Substitutions in a minibinder against Ccel_2994

The target is Ccel_2994, a UPF0178 protein from Ruminiclostridium cellulolyticum.

Target sequence: MQILVDADACPVKDIITKNAKKYGIPVIMIIDTSHELNDGYSTVITVDKARDSVDIKLINMVQRGDIVVTQDYGVAAMGLGKGAKVLNQNGLIYSDANIDRLLFERHLGQKIRRAGGRTGTIRKRSKENDEAFEKALLLFIKPESEGPRDLKI

Starting design, a 64-residue minibinder: SAEWRQLVRESIAANREKRETGGNLSERSKRRIRSIRRRLRRLMRETEEGQVRRFIRLMLKHLQ

In silico complex, binder last:
Amino acid sequence: MQILVDADACPVKDIITKNAKKYGIPVIMIIDTSHELNDGYSTVITVDKARDSVDIKLINMVQRGDIVVTQDYGVAAMGLGKGAKVLNQNGLIYSDANIDRLLFERHLGQKIRRAGGRTGTIRKRSKENDEAFEKALLLFIKPESEGPRDLKI
Amino acid sequence: SAEWRQLVRESIAANREKRETGGNLSERSKRRIRSIRRRLRRLMRETEEGQVRRFIRLMLKHLQ
């Protein structure tokens, strides 16, 4: 098991590294920018600057049972097809049950914009987002421990 | 709507099957993948949404 991260715009890198280090899980951070990323734990892979290069590199490295952190629904869908556990930076767990709807909603939002409307508002990141992400990540990391009972519907 | 979401689900399932079989696919699966690829190419022409286009590009690459 390893954690693969599209790291250029990932606001939860510290949460990933903290938890991965605690449980001895390798982290691979993939970037395509010139800025440095060095957290003393993660393996950093820099790809040539091409938008598809980061996505392709990440997906080609995915193995069954890996954890993929991405906000991109296309990368998420590919990760699911490869047998990965996939979540976004806000703690949304991607699954076969929701990914088709999420991609459709993105497509629908594009049609609304072409008709002159606006869809959605970019929300500022909050502490609740960080906590939700960490909770979801820990569900993937610790399934063998008697993990939290499912006290939610 | 439903046809669109079904294409996404079928694409993910086909990718999973190809991984699980190491590319050793039945004739029925090969025909299904050709149909999925054709439908994905049509969808690429109909959308400008970056994440949807990225999904299609990645899926076409892995289902070839």

The site on the target is mostly helical. It includes nonpolar residues (A77, M78, L103, F104), acidic ones (D52, D55, D72, D96, D100) and basic ones (K82, R106, R114). The binder meets it with helix 1, helix 3 and the loop leading into helix 3.

All structures and binding outcomes here are computational estimates, and none has been measured. Each mutant is made from the working design, the best so far, and compared with it. Substitutions are always in the binder.

1. Q: Does W4F, in helix 1, leave the target bound more firmly than the starting design does?
A: Yes, far more firmly, by prediction. Both rings lie against target L103, F104 and H107. Elsewhere, binder Q51 gains contact with target Y73, while binder T47 loses its hydrogen bond to target H107 and binder R54 its salt bridge to target D55. The smaller ring may fit the patch more easily, though the contacts do not explain so large a gain. W4F enters the working design.

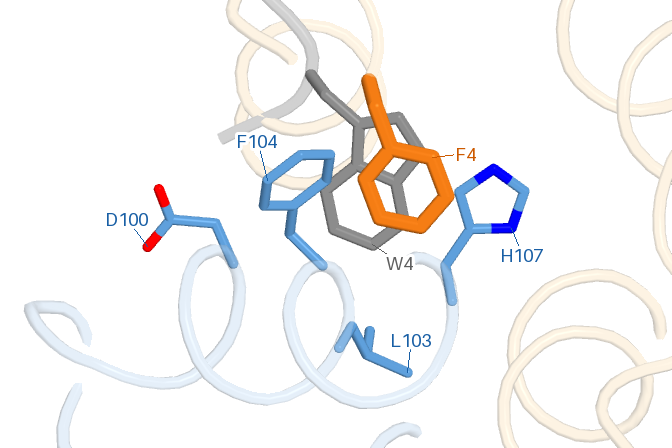
W4F beside target D100, L103, F104 and H107, with the old side chain gray, the new one orange and target residues blue. Dashes in these pictures mark polar contacts in a single prediction; the description keeps to bonds found in a majority of the models.

2. Q: If the R16N mutant were built, would it beat the working design at binding the target?
A: Probably not; it is predicted to fall far short. R16, in helix 1, forms a salt bridge with target D96. With asparagine, the binder cannot be placed reliably. A short, neutral side chain presumably cannot replace that charge pair, and R16 stays.

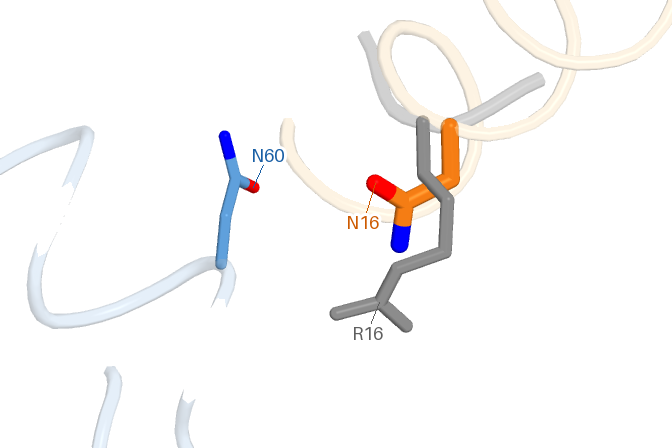
R16N near target N60, with the old binder laid onto the new pose.

3. Q: What does R19V do to the strength of the complex?
A: It probably weakens it, though the prediction leaves some doubt. R19, in helix 1, rests against target G81 and K82 and hydrogen-bonds to the G81 backbone. Valine keeps only the contact with G81 and has no side-chain donor, which may be a cost in this version of the binder. The working design is unchanged.

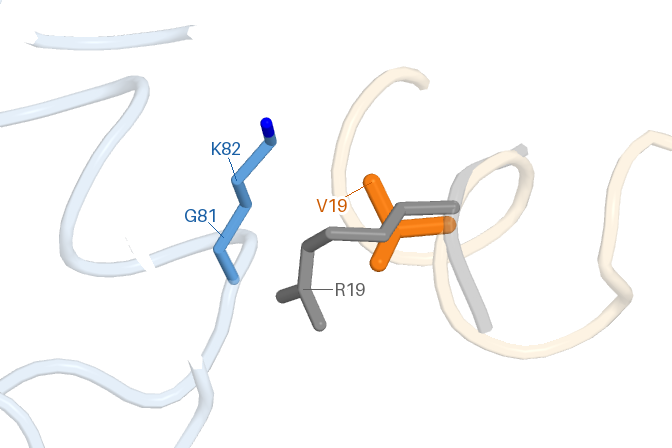
R19V beside target G81 and K82, with the old binder superimposed on the new pose.

4. Q: Is the target held more firmly with H62E, in helix 3?
A: No, it is predicted to be held about as firmly. Glutamate keeps histidine's contact with target M78 and adds a salt bridge to target K82. Exposed charge pairs often yield little because water competes for them, and packing lost elsewhere, including binder I12 against target I99, may offset any benefit. H62 stays.

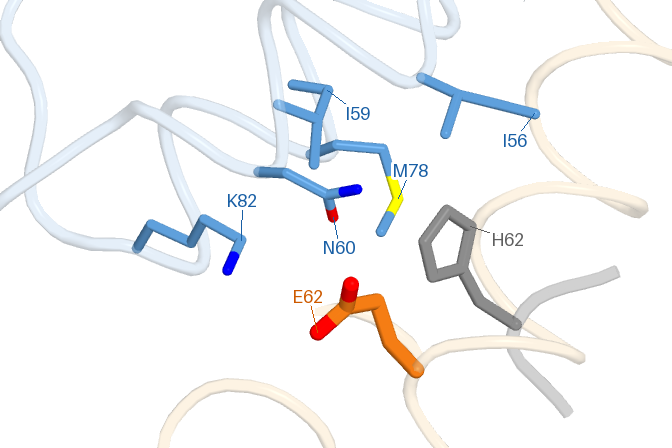
H62E among target I56, I59, N60, M78 and K82.

5. Q: Would an R54Y mutant outdo the working design at binding?
A: Probably not; its computed binding is far worse. R54, in helix 3, pairs with target D72, and the tyrosine mutant has no dependable modelled position. A bulky, rigid ring probably suits this acidic patch poorly, but this mutant alone cannot separate the effect of shape from that of charge. R54 is retained.

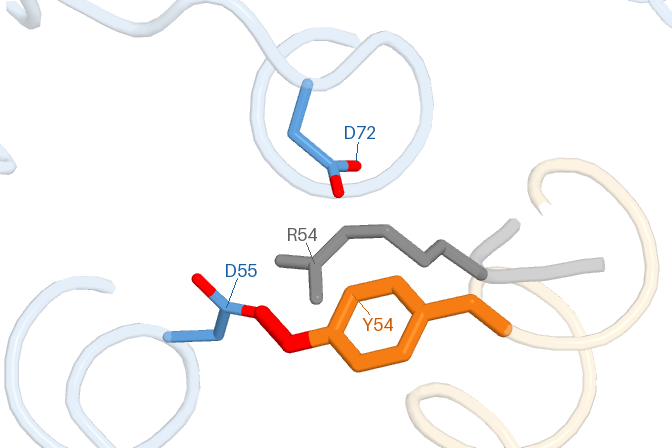
R54Y beside target D55 and D72.

6. Q: How does R9S affect the strength of the complex?
A: It weakens the modelled complex greatly. R9, in helix 1, lies against target D100 and forms a salt bridge with it. Serine offers D100 only a hydrogen bond, apparently a poor substitute for arginine's reach and charge. A new salt bridge between binder E20 and target R64 does not make up the difference, so R9 stays.

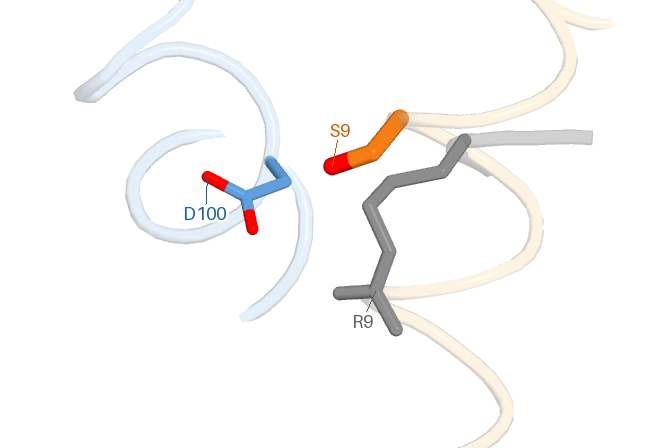
R9S beside target D100.

7. Q: Does E49Y, in the loop, give a firmer hold on the target?
A: No, the predicted hold is much looser. E49 touches target R106 and Q110 and forms a salt bridge with R106. Tyrosine leaves the binder's placement uncertain. Either the missing negative charge or the added bulk could be responsible, and the substitution is dropped.

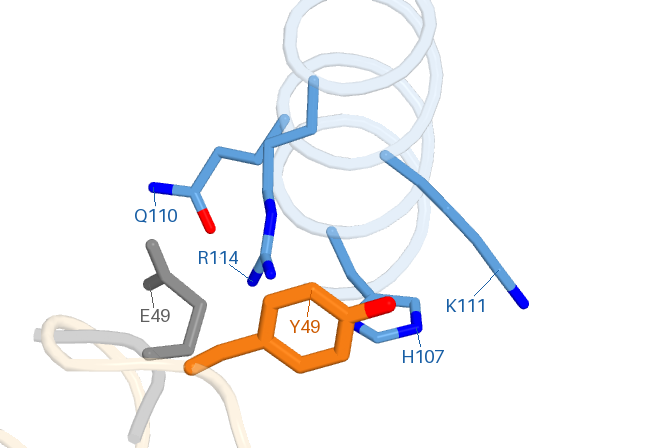
E49Y near target H107, Q110, K111 and R114, with the old binder laid onto the new pose.

8. Q: Supposing E48H were made, would it bind better than the working design?
A: Probably not; the two are expected to be about even. E48, also in the loop, forms a salt bridge with target R114. Histidine still touches R114 without that bridge, while binder T47 and Q51 regain hydrogen bonds to target H107 and the Y73 backbone. This charge pair seems dispensable, or its loss is compensated. E48 stays.

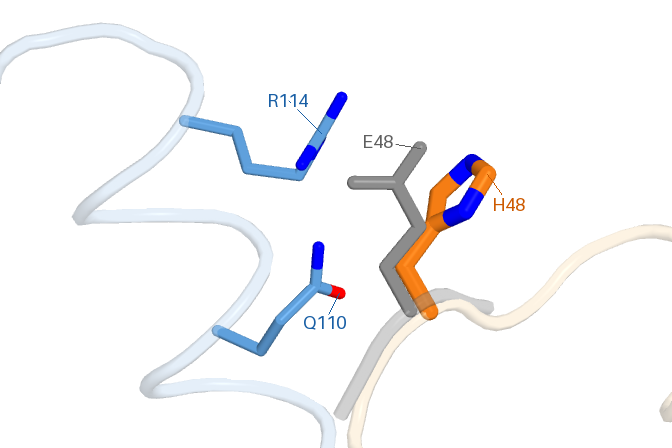
E48H beside target Q110 and R114.

9. Q: What happens to the strength of the complex with T47E?
A: It falls sharply in the prediction. Loop residue T47 only grazes target H107 and Q110, yet the glutamate mutant finds no reliable placement. Such light contacts do not explain the loss. Threonine may help shape the loop, or a longer, charged side chain may fit badly here. T47 is kept.

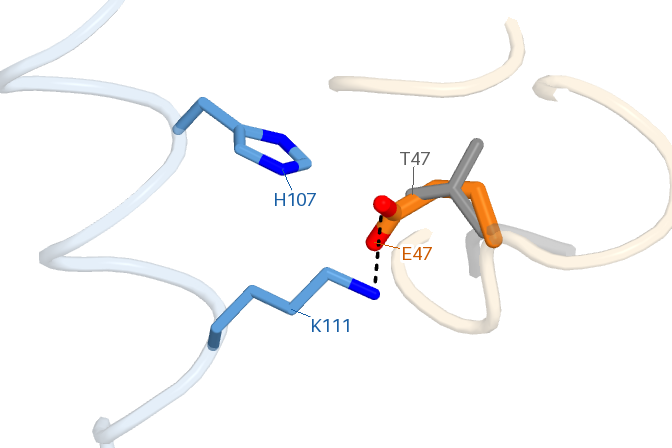
T47E near target H107 and K111, with the old binder superimposed on the new pose.

10. Q: Does Q51H leave the target more tightly bound?
A: No, far less tightly, as computed. Q51, in helix 3, sits against target Y73 and R106. The histidine mutant's pose is too uncertain for its contacts to be read. One plausible reason for the loss is that a ring cannot adapt to this spot as the flexible amide does. Q51 stays.

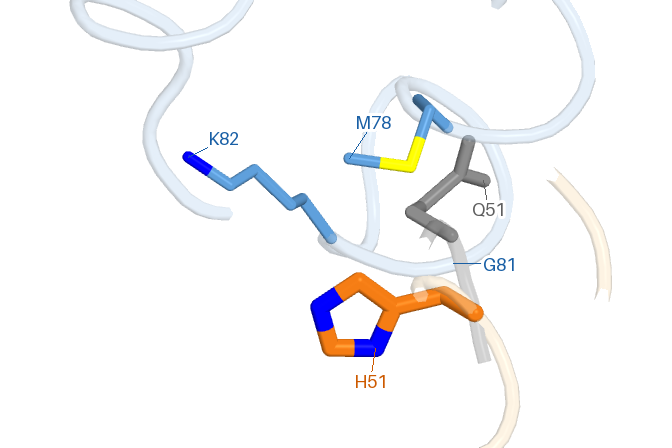
Q51H near target M78, G81 and K82, with the old binder laid onto the new pose.

11. Q: If built, would the R19Q mutant beat the working design?
A: Probably not; their predicted binding is about equal. Glutamine keeps contact with target K82 but loses arginine's packing and hydrogen bond at target G81, which binder R16 now touches. Neither the positive charge nor that hydrogen bond appears essential at position 19. The working design stays as it is.

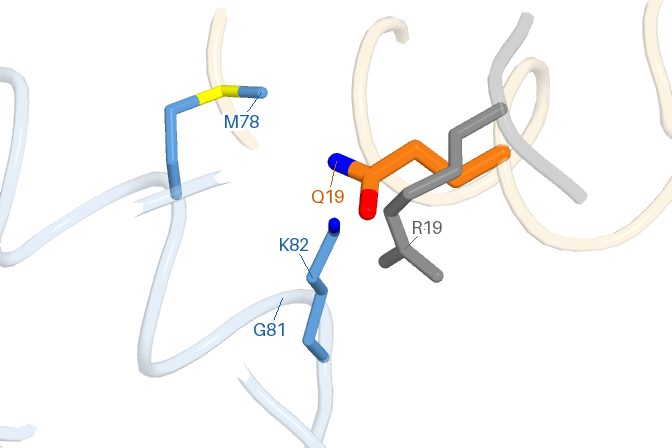
R19Q beside target M78, G81 and K82.

12. Q: What does E49R do to the strength of the complex?
A: It is predicted to weaken it severely. The glutamate that pairs with target R106 becomes a positive residue, and no trustworthy bound arrangement emerges. Repulsion from R106 could add to the cost of losing the salt bridge, although neutral tyrosine fares badly too. E49 remains.

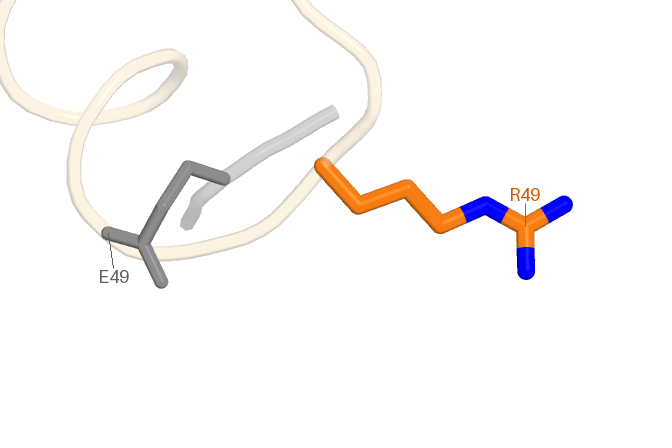
E49R with the old binder laid onto the new pose and no target residue close enough to draw.

13. Q: Is the target bound more firmly with E49N?
A: No, much less firmly, by prediction. The binder again lacks a reliable pose once glutamate's pairing with target R106 is removed. Asparagine is small, polar and neutral, so bulk and repulsion cannot account for all three results at this position. The lost negative charge is the likeliest common cause, and E49 is kept.

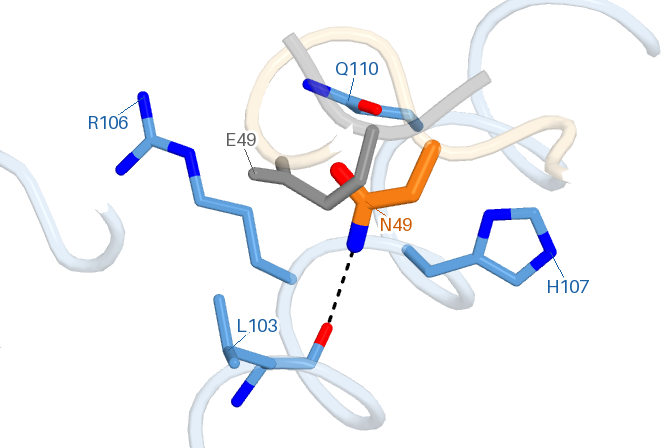
E49N near target L103, R106, H107 and Q110, with the old binder superimposed on the new pose.

14. Q: Would N15L, in helix 1, outdo the working design at binding?
A: Most likely, yes, and by a wide predicted margin. Asparagine touches target M78, whereas leucine lies against both M78 and G81. Binder R16 and R19 also gain hydrogen bonds to the target backbone at L80 and K82. Leucine probably suits the nonpolar methionine better than an amide, which must give up water to be buried. N15L joins W4F in the working design.

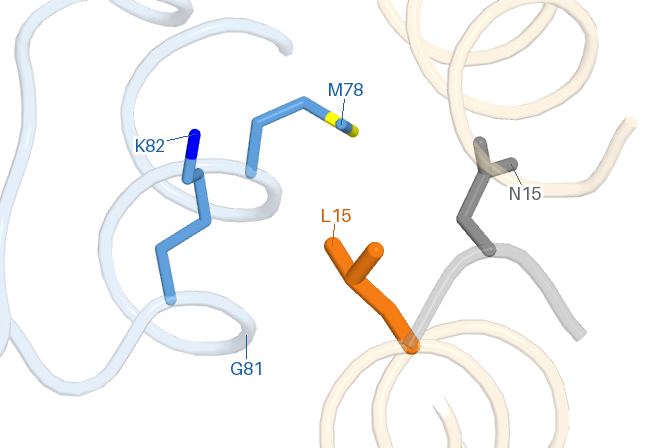
N15L beside target M78, G81 and K82.

15. Q: With L15 in place, what does R19V do to the strength of the complex?
A: It strengthens the modelled complex. Here R19 hydrogen-bonds to the backbone of target G81 and K82, but also sits near the positive target R64. Valine only brushes G81 and K82 and removes that likely repulsion. The same substitution looks unfavorable in mutant 3, which differs only at position 15, so its value appears to depend on that neighbor one helical turn away. R19V is carried forward.

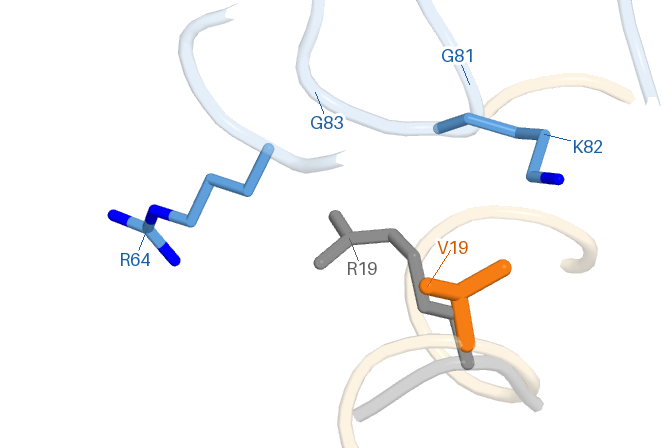
R19V among target R64, G81, K82 and G83.

16. Q: Does F4L give a firmer hold than the working design has?
A: No, the computed hold is weaker. Leucine keeps phenylalanine's contacts with target F104 and H107 but loses L103, and binder S1 no longer touches target F104. Taken with the tryptophan result, this suggests that a single aromatic ring covers the patch without excess bulk. F4 stays.

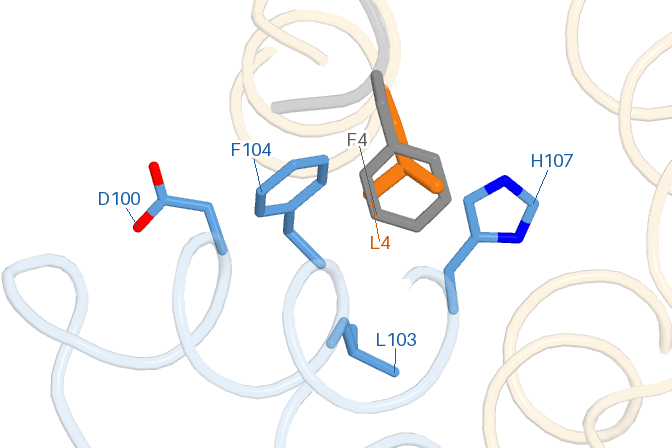
F4L beside target D100, L103, F104 and H107.

17. Q: Assuming Q51Y were built, would it beat the working design at binding?
A: Probably not; it is expected to fall short. Tyrosine lies against target D72, Y73 and R106 and trades glutamine's hydrogen bond to the Y73 backbone for one to the Q71 backbone. Meanwhile, binder E49 loses its salt bridge to target R106, and binder T47 its hydrogen bond to target H107. As with histidine, a ring seems to fit poorly, here perhaps by unsettling the adjacent loop. Q51 is retained.

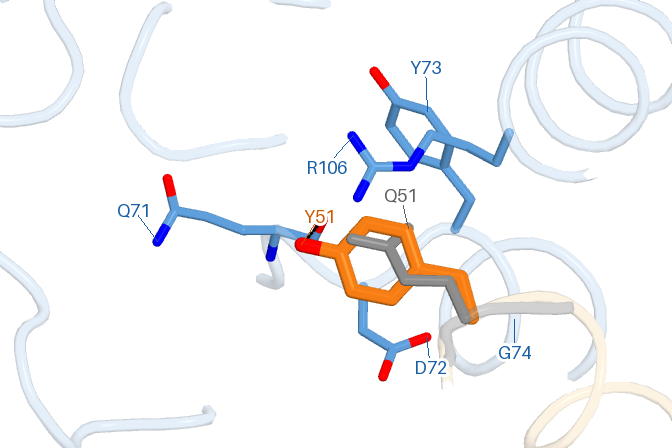
Q51Y among target Q71, D72, Y73, G74 and R106.

18. Q: How does R54N change the strength of the complex?
A: Nothing notable happens to the predicted strength. R54 now forms salt bridges with target D52, D55 and D72. Asparagine hydrogen-bonds to D55 and D72 instead, while binder R57 gains a salt bridge to D55. A compact polar side chain seems sufficient here, which suggests that tyrosine's problem is shape, though that mutant comes from an earlier working design. R54 stays.

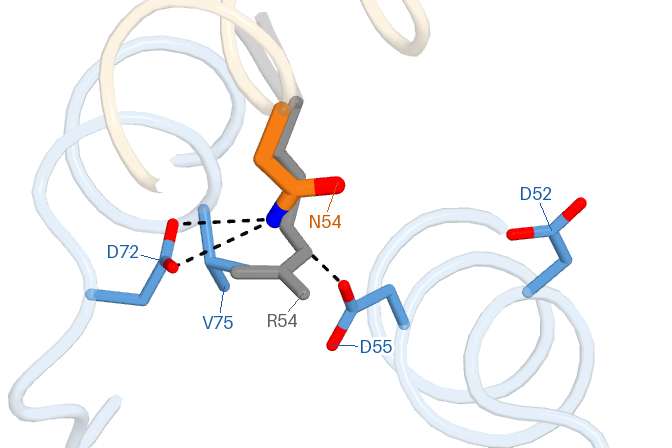
R54N beside target D52, D55, D72 and V75.

The best design overall is W4F+N15L+R19V, which is predicted to bind far better than the starting design and has a confidently modelled interface.

Final sequence: SAEFRQLVRESIAALREKVETGGNLSERSKRRIRSIRRRLRRLMRETEEGQVRRFIRLMLKHLQ

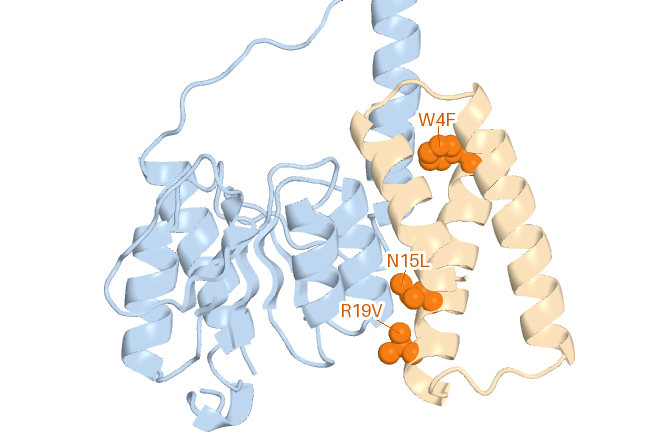
The whole final complex, with the target pale blue, the binder pale orange and the side chains of W4F+N15L+R19V as orange spheres.

Against this target, the predictions favor well-sized nonpolar side chains on binder helix 1: phenylalanine at position 4, over tryptophan or leucine, against target L103, F104 and H107, and leucine at 15 against target M78 and G81. With that leucine present, they prefer valine to arginine at 19, near target R64. Binder V8, I12, F55, L58 and M59 supply further packing, although no mutant tests them.

Around this packing, the predictions favor keeping arginines at binder positions 9 and 16 for target D100 and D96, and glutamate at 49 for target R106. Position 54 takes either arginine or asparagine against the target's aspartates, while E48H and H62E make little difference. The changes to avoid, by prediction, are shortening R9 or R16 to a neutral residue, removing the negative charge at 49, putting glutamate in place of T47, and introducing an aromatic ring at 51 or 54.